# An antibody Fv against a phage gp6-like head-tail connector protein

## The starting design

The starting design was an antibody Fv that had no reliably predicted placement on its target, a phage gp6-like head-tail connector protein from Alphaproteobacteria. All structures and effects on binding described here were computed, and are plausible estimates rather than measurements.

Target sequence: MATLVSLAQVNSALRLDLEGTEPDFSTDERSPDVLLKIKQAEDICLDFIQPKPDPAWTADDAPGRVTAAIIVAVGCLLDESEDSLAMISGLSGVNVDQRNPIAALLWRLRKPSMA

Starting design: VH: QVQLVQSGAEVKKPGASVKVSCKAFGYRFILYPRHWVRQAPGQGLEWVGWINWADGETNYAQKFQGRVTMTRDTSISTAYMELSRLRSDDTAVYYCARGGFALKAFDIWGQGTMVTVSS VL: DIQMTQSPSSVSASVGDRVTIACRASESIGNELNWYQQRPGKAPQLLIYAASNLYSGVPSRFSGSGSGTDFTLTINSLQPEDFATYYCQQDSEESSTFGGGTKLEIK

Predicted starting complex, target first:
């Protein structure tokens, strides 16, 4: 399944030092978990934007702020610290804190609800 | 291992500039802003400012406006603080620290960099 | 800017004692108050955030309380490693302010 951000991009941006060769770093036992978290982070970020883009973005045309937000979200999911998990959970609340770095990157892409 | 490692001690003359580096080890430091805090000998902690890692935006304490510049190089996970027009009362240990967003606290600190300004 | 006032500026105590340190903000900061420990020659270390939450790995003999403008750090049953300087801190998205510090010395 194609993602907006690759494992290689996440590995470089977050300095994960995954073992193996691009693009899949298949000799590192962490690679499947990082791939799962990339998919999770993408879903979280796209759900925040609402509505999702139509037509859907690809890795080639996603806005830079979207790929940056996904990378930050992957970092939070890997870190699992109290602060990082609060940043993730804070995206789905009624009153999202705009100081949340993920929300800040995505805020201008969020369309108001129409009744 | 998660840590912030700063550049070595500096001795400067009044009027010069100093640039202190703060390199992050571990992927979670690339997500968080960097704060700079200084401590003159025998004195308390004084906040200098911060840089947002993601977009490079900065906020400086009023005392340092016009003399401090904070930058970062994401390719080598390093933040920098440059202080210009140094005076003897800028002699201090300069710390970098990670700032949490939900905690609003500095949970990881660098080891500090002594900057001595003397004629 | 918010001013943070700590008291006392120093305190002498013995191992096993209970010590309290006060911090007052010049205006209400809700619960956005942190406490740090700094041992001589070392960087500060986070003890308590959001007034009363113990940071991971900090011994339970440390506790924080207060809200609004008046805050307290309490250390129960002092240990030799607790002799250090303690700072409170208010942190906002625009700026940060530390208290003047409280030096805890062995009696």
């Amino acid at each position: 399944m194609a993602t907006l951000v690759s494992l290689a991009q996440v590995n470089s941006a977050l300095r994960l030092d995954l073992e193996g060769t691009e693009p899949d770093f298949s000799t590192d036992e962490r690679s499947p978990d990082v791939l799962l978290k990339i998919k999770q982070a993408e879903d979280i970020c796209l759900d925040f934007i609402q509505p999702k883009p139509d037509p859907a973005w690809t890795a080639d045309d996603a806005p830079g702020r979207v790929t940056a937000a996904i990378i930050v979200a992957v970092g939070c999911l890997l870190d699992e610290s109290e602060d990082s998990l609060a940043m993730i959970s804070g995206l789905s609340g009624v009153n999202v804190d705009q100081r949340n770095p993920i929300a800040a990157l995505l805020w201008r892409l969020r369309k108001p609800s129409m009744a | 291992q998660v840590q912030l490692v700063q550049s070595g001690a500096e001795v400067k003359k009044p009027g010069a500039s100093v640039k202190v580096s703060c390199k992050a080890f571990g992927y979670r430091f690339i997500l968080y802003p960097r704060h700079w805090v200084r401590q003159a000998p025998g004195q308390g902690l004084e906040w200098v400012g911060w840089i947002n890692w993601a977009d490079g935006e900065t906020n400086y304490a009023q005392k340092f406006q016009g003399r401090v510049t904070m930058t970062r190089d994401t390719s080598i996970s390093t933040a920098y603080m440059e202080l210009s027009r140094l005076r003897s009362d800028d002699t201090a240990v300069y710390y970098c620290a990670r700032g949490g967003f939900a905690l609003k606290a500095f949970d990881i600190w660098g080891q500090g960099t002594m900057v001595t300004v003397s004629s | 800017d918010i001013q943070m006032t700590q008291s006392p500026s120093s305190v002498s105590a013995s191992v096993g004692d209970r010590v309290t340190i006060a911090c007052r903000a010049s205006e209400s900061i809700g619960n956005e108050l942190n406490w740090y420990q700094q041992r001589p020659g070392k960087a500060p270390q986070l003890l308590i955030y959001a007034a009363s939450n113990l940071y991971s790995g900090v011994p339970s003999r440390f506790s924080g309380s207060g809200s609004g403008t008046d805050f307290t750090l309490t250390i129960n049953s002092l240990q030799p490693e607790d002799f250090a300087t303690y700072y409170c801190q208010q942190d906002s998205e625009e700026s940060s302010t530390f208290g003047g510090g409280t030096k805890l010395e062995i009696k």

HC and LC denote the binder's heavy and light chains, each numbered sequentially. Every step was applied to the running best, initially the starting design.

## CDR-H1, CDR-H3 and the LC framework

Step 1, HC Y32V, replaced a CDR-H1 tyrosine, whose contacts were unknown, with a small branched residue. The variant was predicted to bind the target more loosely. Its placement was also uncertain, so no particular contact explained the loss.

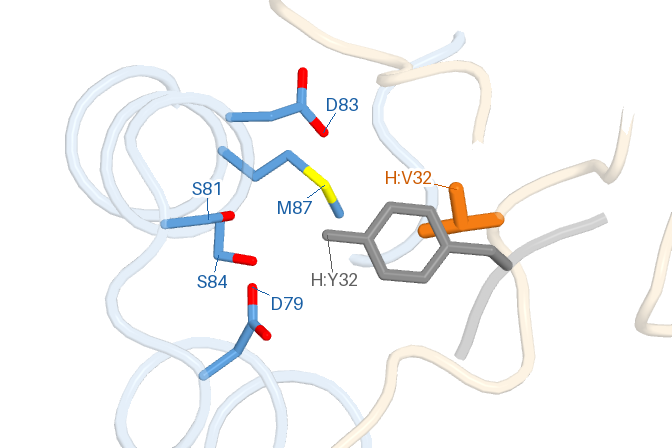
HC Y32V is shown with target Asp79, Ser81, Asp83, Ser84 and Met87 (old side chain gray, new side chain orange, target residues blue). Each close-up shows one of several predicted models, with close polar atoms joined by dashes; the discussion ignores those that don't recur across predictions.

Step 2, HC Y32I, put a somewhat larger aliphatic residue at the same position. Predicted binding deteriorated. The Fv remained unplaced, but one more carbon apparently did not make up for the tyrosine's ring and hydroxyl.

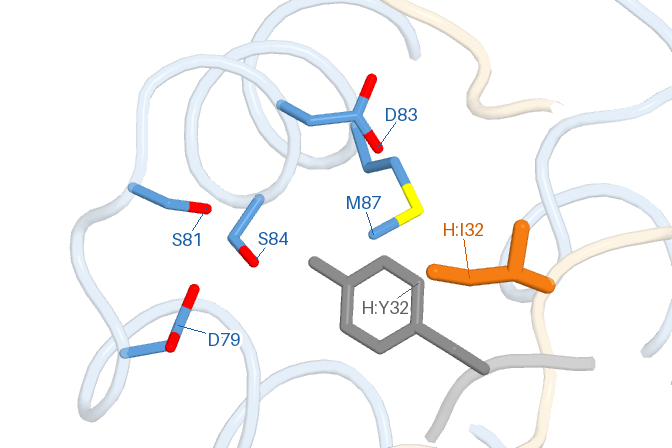
HC Y32I is shown with target Asp79, Ser81, Asp83, Ser84 and Met87.

Step 3 combined HC Y32V with HC L103N, which made a CDR-H3 leucine polar. The computed verdict was detrimental. No dependable interface emerged, and because valine had already fared poorly alone, the asparagine's effect was unclear.

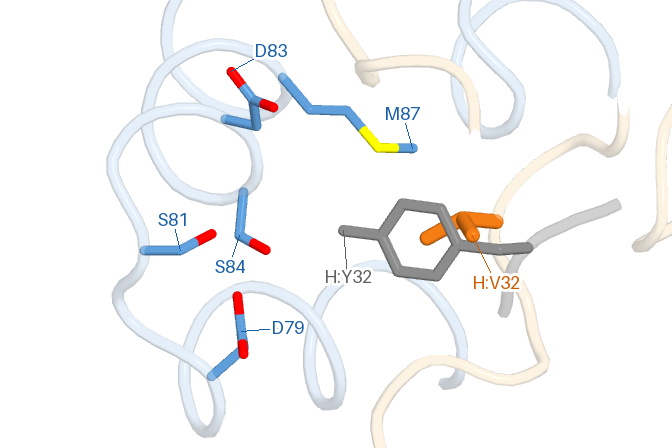
HC Y32V, one of the paired changes, is shown with target Asp79, Ser81, Asp83, Ser84 and Met87.

Step 4, HC K104E, reversed a charge in CDR-H3. Relative to the running best, it gave a poorer predicted binder. Added negative charge may have been unfavorable, although no reliable contacts were available to support this.

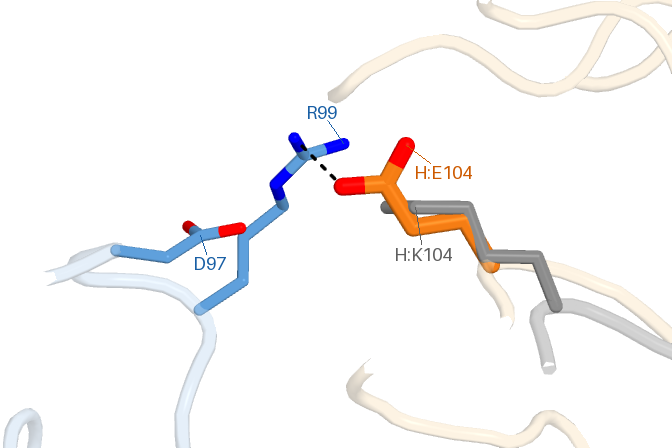
HC K104E is shown with target Asp97 and Arg99.

Step 5, HC L103H, exchanged the CDR-H3 leucine for a polar ring. The Fv was expected to bind the target less readily. Its position stayed unresolved, leaving the cause open.

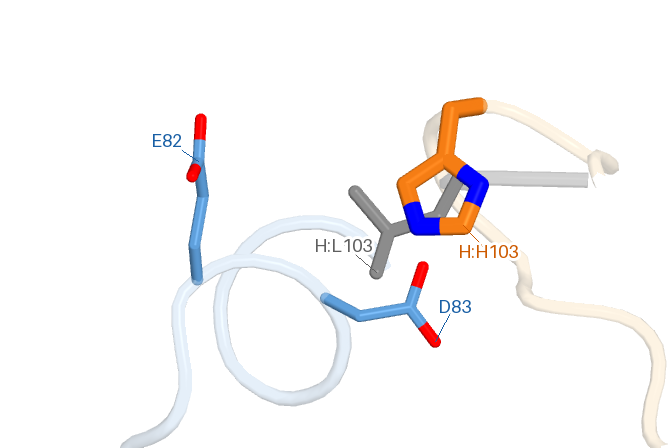
HC L103H is shown with target Glu82 and Asp83.

Step 6 paired HC Y32F, which removed only a hydroxyl, with LC Y49D, which made a framework position acidic. The variant was modelled as binding more loosely. With no trustworthy complex, neither change could be singled out.

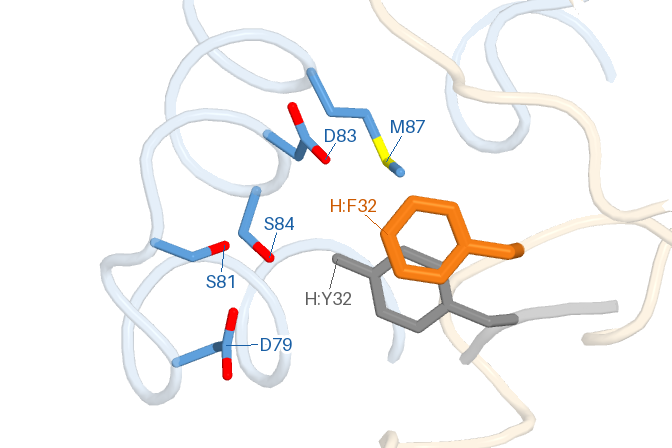
HC Y32F is shown with target Asp79, Ser81, Asp83, Ser84 and Met87.

Step 7, HC L103R, introduced a long cationic side chain. Computed binding deteriorated, again without a settled placement, and the starting design remained the running best. Together with step 5, this suggested that leucine suited the position better than these polar replacements.

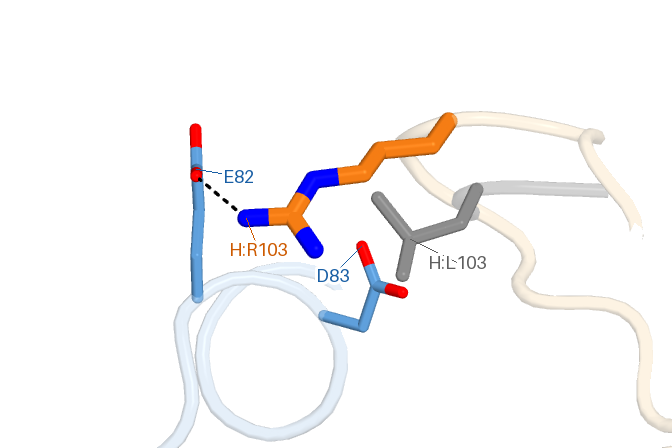
HC L103R is shown with target Glu82 and Asp83.

Step 8 combined HC G100S in CDR-H3 with LC Y49H in the framework; neither original residue had assignable contacts. The pair was predicted to be strongly beneficial and was carried forward. The Fv now had a defined placement, in which HC Ser100 hydrogen-bonded to target Asp83 and LC His49 made no consistent target contact. Serine could both donate to the carboxylate and restrain a loop that glycine left flexible, although its contribution was not separated from the histidine's.

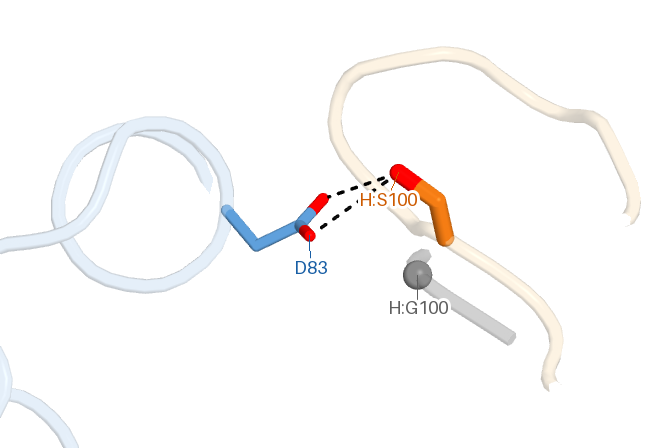
HC G100S is shown with target Asp83.

## Around the target's Asp97–Arg99 loop

Step 9 combined LC E32R and LC E93Y. LC Glu32 had formed a salt bridge with target Arg99. LC Glu93 had rested against target Gln98 and Arg99 and hydrogen-bonded to the Gln98 backbone, while lying near the like-charged Asp97. The variant was a poorer predicted binder than the running best. LC Arg32 now faced target Arg99 with a like charge, and LC Tyr93 kept the packing without the hydrogen bond. Either could have accounted for the decline.

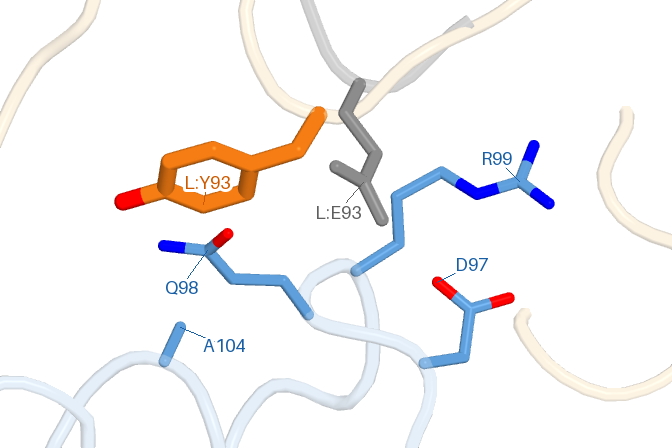
LC E93Y is shown with target Asp97, Gln98, Arg99 and Ala104.

Step 10 joined LC E93I to HC K104E, which replaced a lysine that had lain against target Arg99. The Fv was expected to bind less readily. HC Glu104 sat near target Asp97, and LC Ile93 touched target Arg99 but no longer Gln98. Charge repulsion and the lost contacts plausibly outweighed new packing between HC Phe101 and target Pro101.

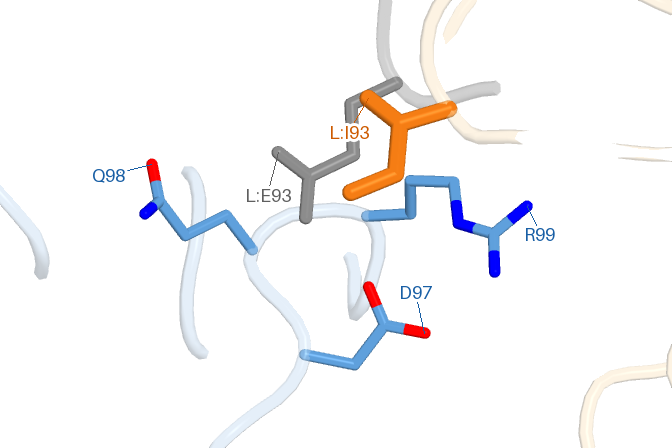
LC E93I is shown with target Asp97, Gln98 and Arg99.

Step 11 paired LC E93H with HC P33F, at a CDR-H1 proline that had made no lasting target contact. The variant was predicted to bind far more tightly and became the running best. HC Phe33 packed against target Arg99 and Pro101, while LC His93 lay against target Gln98 and hydrogen-bonded to its backbone and side chain.

Elsewhere, LC Asp91 gained a salt bridge with target Arg99, HC Arg28 replaced HC Leu31 in packing against target Asp79, and LC Glu32 came near the like-charged target Asp97. The phenyl ring probably filled unused space, and histidine offered hydrogen bonding without a negative charge, but neither change was tested alone.

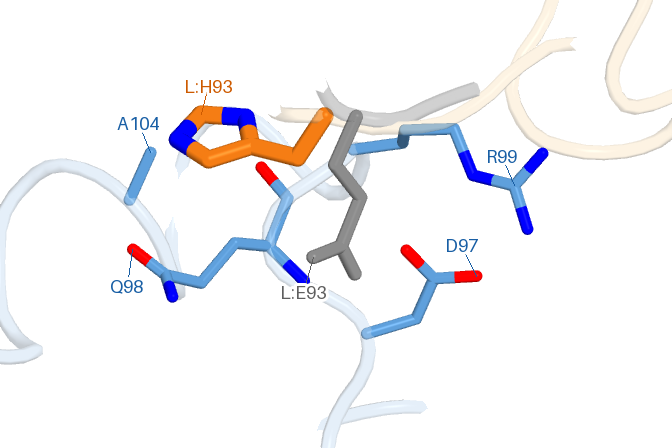
LC E93H is shown with target Asp97, Gln98, Arg99 and Ala104.

## Target Asp83 and the Asp97–Leu105 stretch

Step 12, HC Y32T, replaced a tyrosine that now packed against target Asp83 and hydrogen-bonded to it. Predicted binding deteriorated. HC Thr32 only grazed target Asp83, Met87 and Pro101, and HC Arg28 lost its hold on target Gly75 and the Leu14 backbone. HC Asp107 no longer sat near the like-charged target Asp83, but this did not compensate. Threonine was probably too short to do tyrosine's job, as valine and isoleucine may have been.

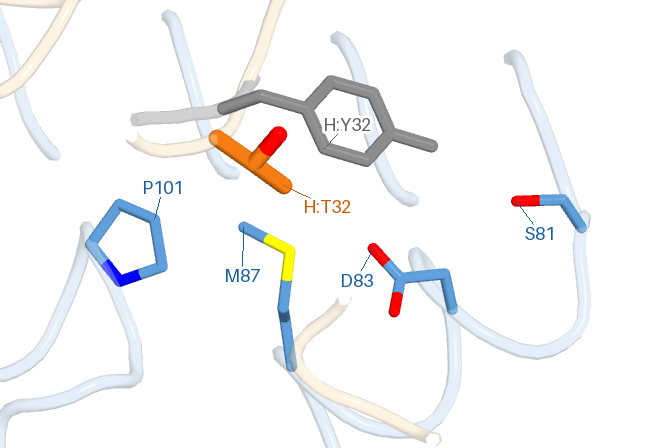
HC Y32T is shown with target Ser81, Asp83, Met87 and Pro101.

Step 13 combined HC D55G and HC A102G. HC Asp55 had rested on target Leu105, while HC Ala102 had packed against target Glu82 and Asp83 and bonded to Asp83 through its own backbone. The computed effect was severely detrimental. HC Gly102 kept only the backbone hydrogen bond, and HC Gly55 scarcely reached target Leu105. HC Ala54 also left that leucine, and HC Arg28 released target Leu14 and Gly75. Lost packing and greater flexibility in both loops were likely causes.

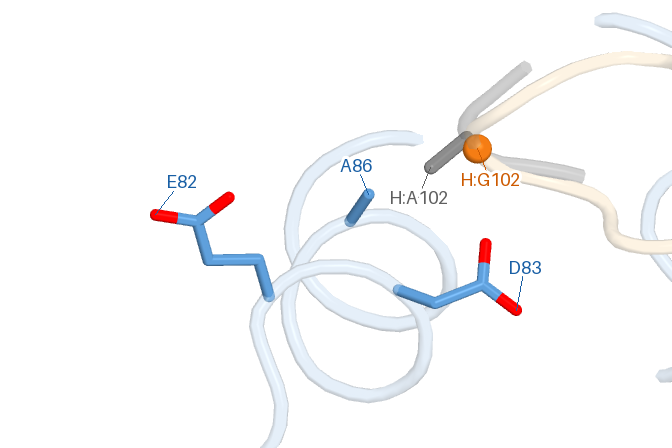
HC A102G is shown with target Glu82, Asp83 and Ala86.

Step 14 made HC D55G alone, removing the side chain that lay on target Leu105. This gave a poorer predicted binder than the running best. The glycine merely brushed target Ala68 and Leu105, and the losses at HC Ala54 and Arg28 recurred, despite a new hydrogen bond from HC Asn52 to the target Pro101 backbone. The decline was smaller than in step 13, suggesting that the HC Ala102 methyl group also mattered.

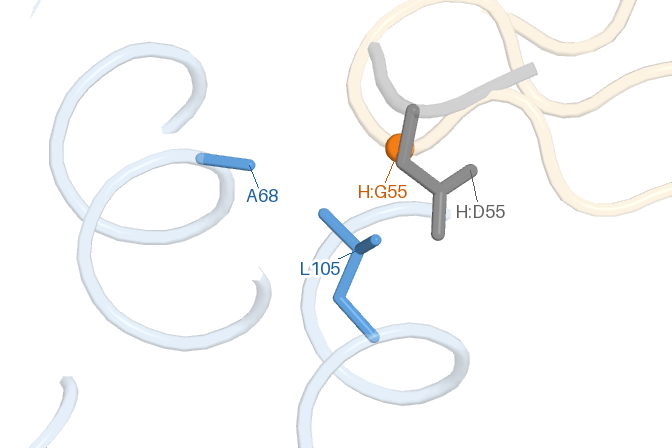
HC D55G is shown with target Ala68 and Leu105.

Step 15, HC N52L, replaced a CDR-H2 asparagine that had only skimmed target Pro101, Ala104 and Leu105. The Fv was expected to bind more readily, and the change was retained. HC Leu52 packed against target Pro101 and Leu105, a nonpolar patch that presumably suited a hydrocarbon better than an amide of similar size.

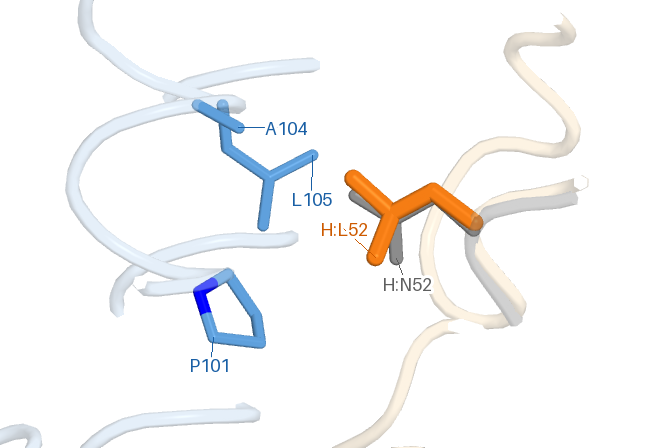
HC N52L is shown with target Pro101, Ala104 and Leu105.

Step 16 combined HC K104E and LC H93F. The lysine had lain against target Arg99, and the histidine had contacted and hydrogen-bonded to target Gln98. The variant was predicted to bind more loosely and was set aside. HC Glu104 kept the packing and formed a salt bridge with target Arg99, but also approached the acidic Asp97. LC Phe93 touched target Gln98 and Arg99 without hydrogen bonding. Repulsion, the lost hydrogen bonds or both apparently cost more than the salt bridge supplied.

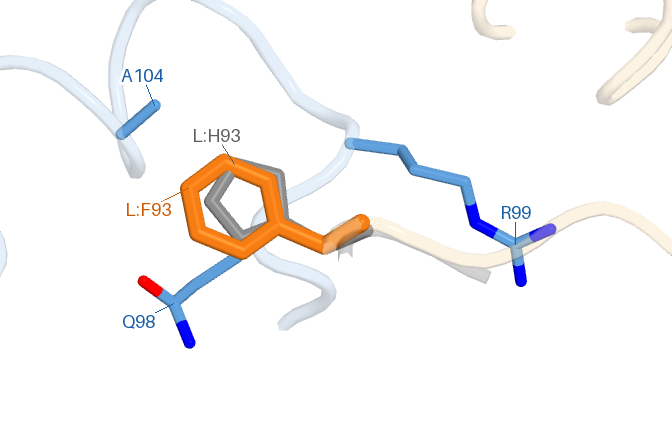
LC H93F is shown with target Gln98, Arg99 and Ala104.

## The interface as a whole

The best design overall came from step 15 and carried HC P33F, N52L and G100S with LC Y49H and E93H. It had a confidently modelled interface and was predicted to bind far better than the start.

Final design: VH: QVQLVQSGAEVKKPGASVKVSCKAFGYRFILYFRHWVRQAPGQGLEWVGWILWADGETNYAQKFQGRVTMTRDTSISTAYMELSRLRSDDTAVYYCARGSFALKAFDIWGQGTMVTVSS VL: DIQMTQSPSSVSASVGDRVTIACRASESIGNELNWYQQRPGKAPQLLIHAASNLYSGVPSRFSGSGSGTDFTLTINSLQPEDFATYYCQQDSHESSTFGGGTKLEIK

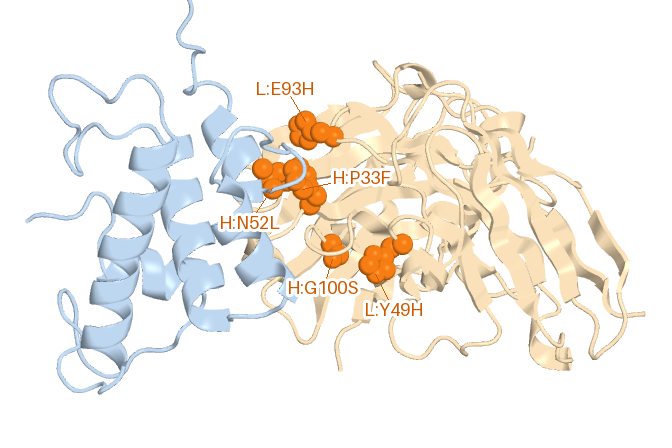
The final complex is shown with the target pale blue, the binder pale orange and side chains that differ from the start as orange spheres.

Around target Asp83, the predictions favored neutral hydrogen-bond donors: the hydroxyls of HC Tyr32 and Ser100 and the backbone of HC Phe101 and Ala102. At target Arg99, they favored acidic partners at LC 32 and 91, with packing from HC Phe33, Phe101 and Lys104. Target Gln98 was best matched by a hydrogen-bonding histidine at LC 93, and the target's Pro101–Leu105 patch by nonpolar side chains at HC 33 and 52, supported by HC Ala54 and Asp55. On the remaining surface, HC Arg28 formed a salt bridge with target Asp79, HC Leu31 covered target Val72, Gly75 and Cys76, and HC Phe29, Thr74, Ser75 and Ser77 engaged target Arg15, although these positions were never varied.

The predictions disfavored smaller side chains at HC 32, histidine or arginine at HC 103, glutamate at HC 104 and glycine at HC 55 and probably HC 102. On the weaker evidence of paired changes, they also argued against a positive charge at LC 32 and against residues at LC 93 that gave up hydrogen bonding to target Gln98.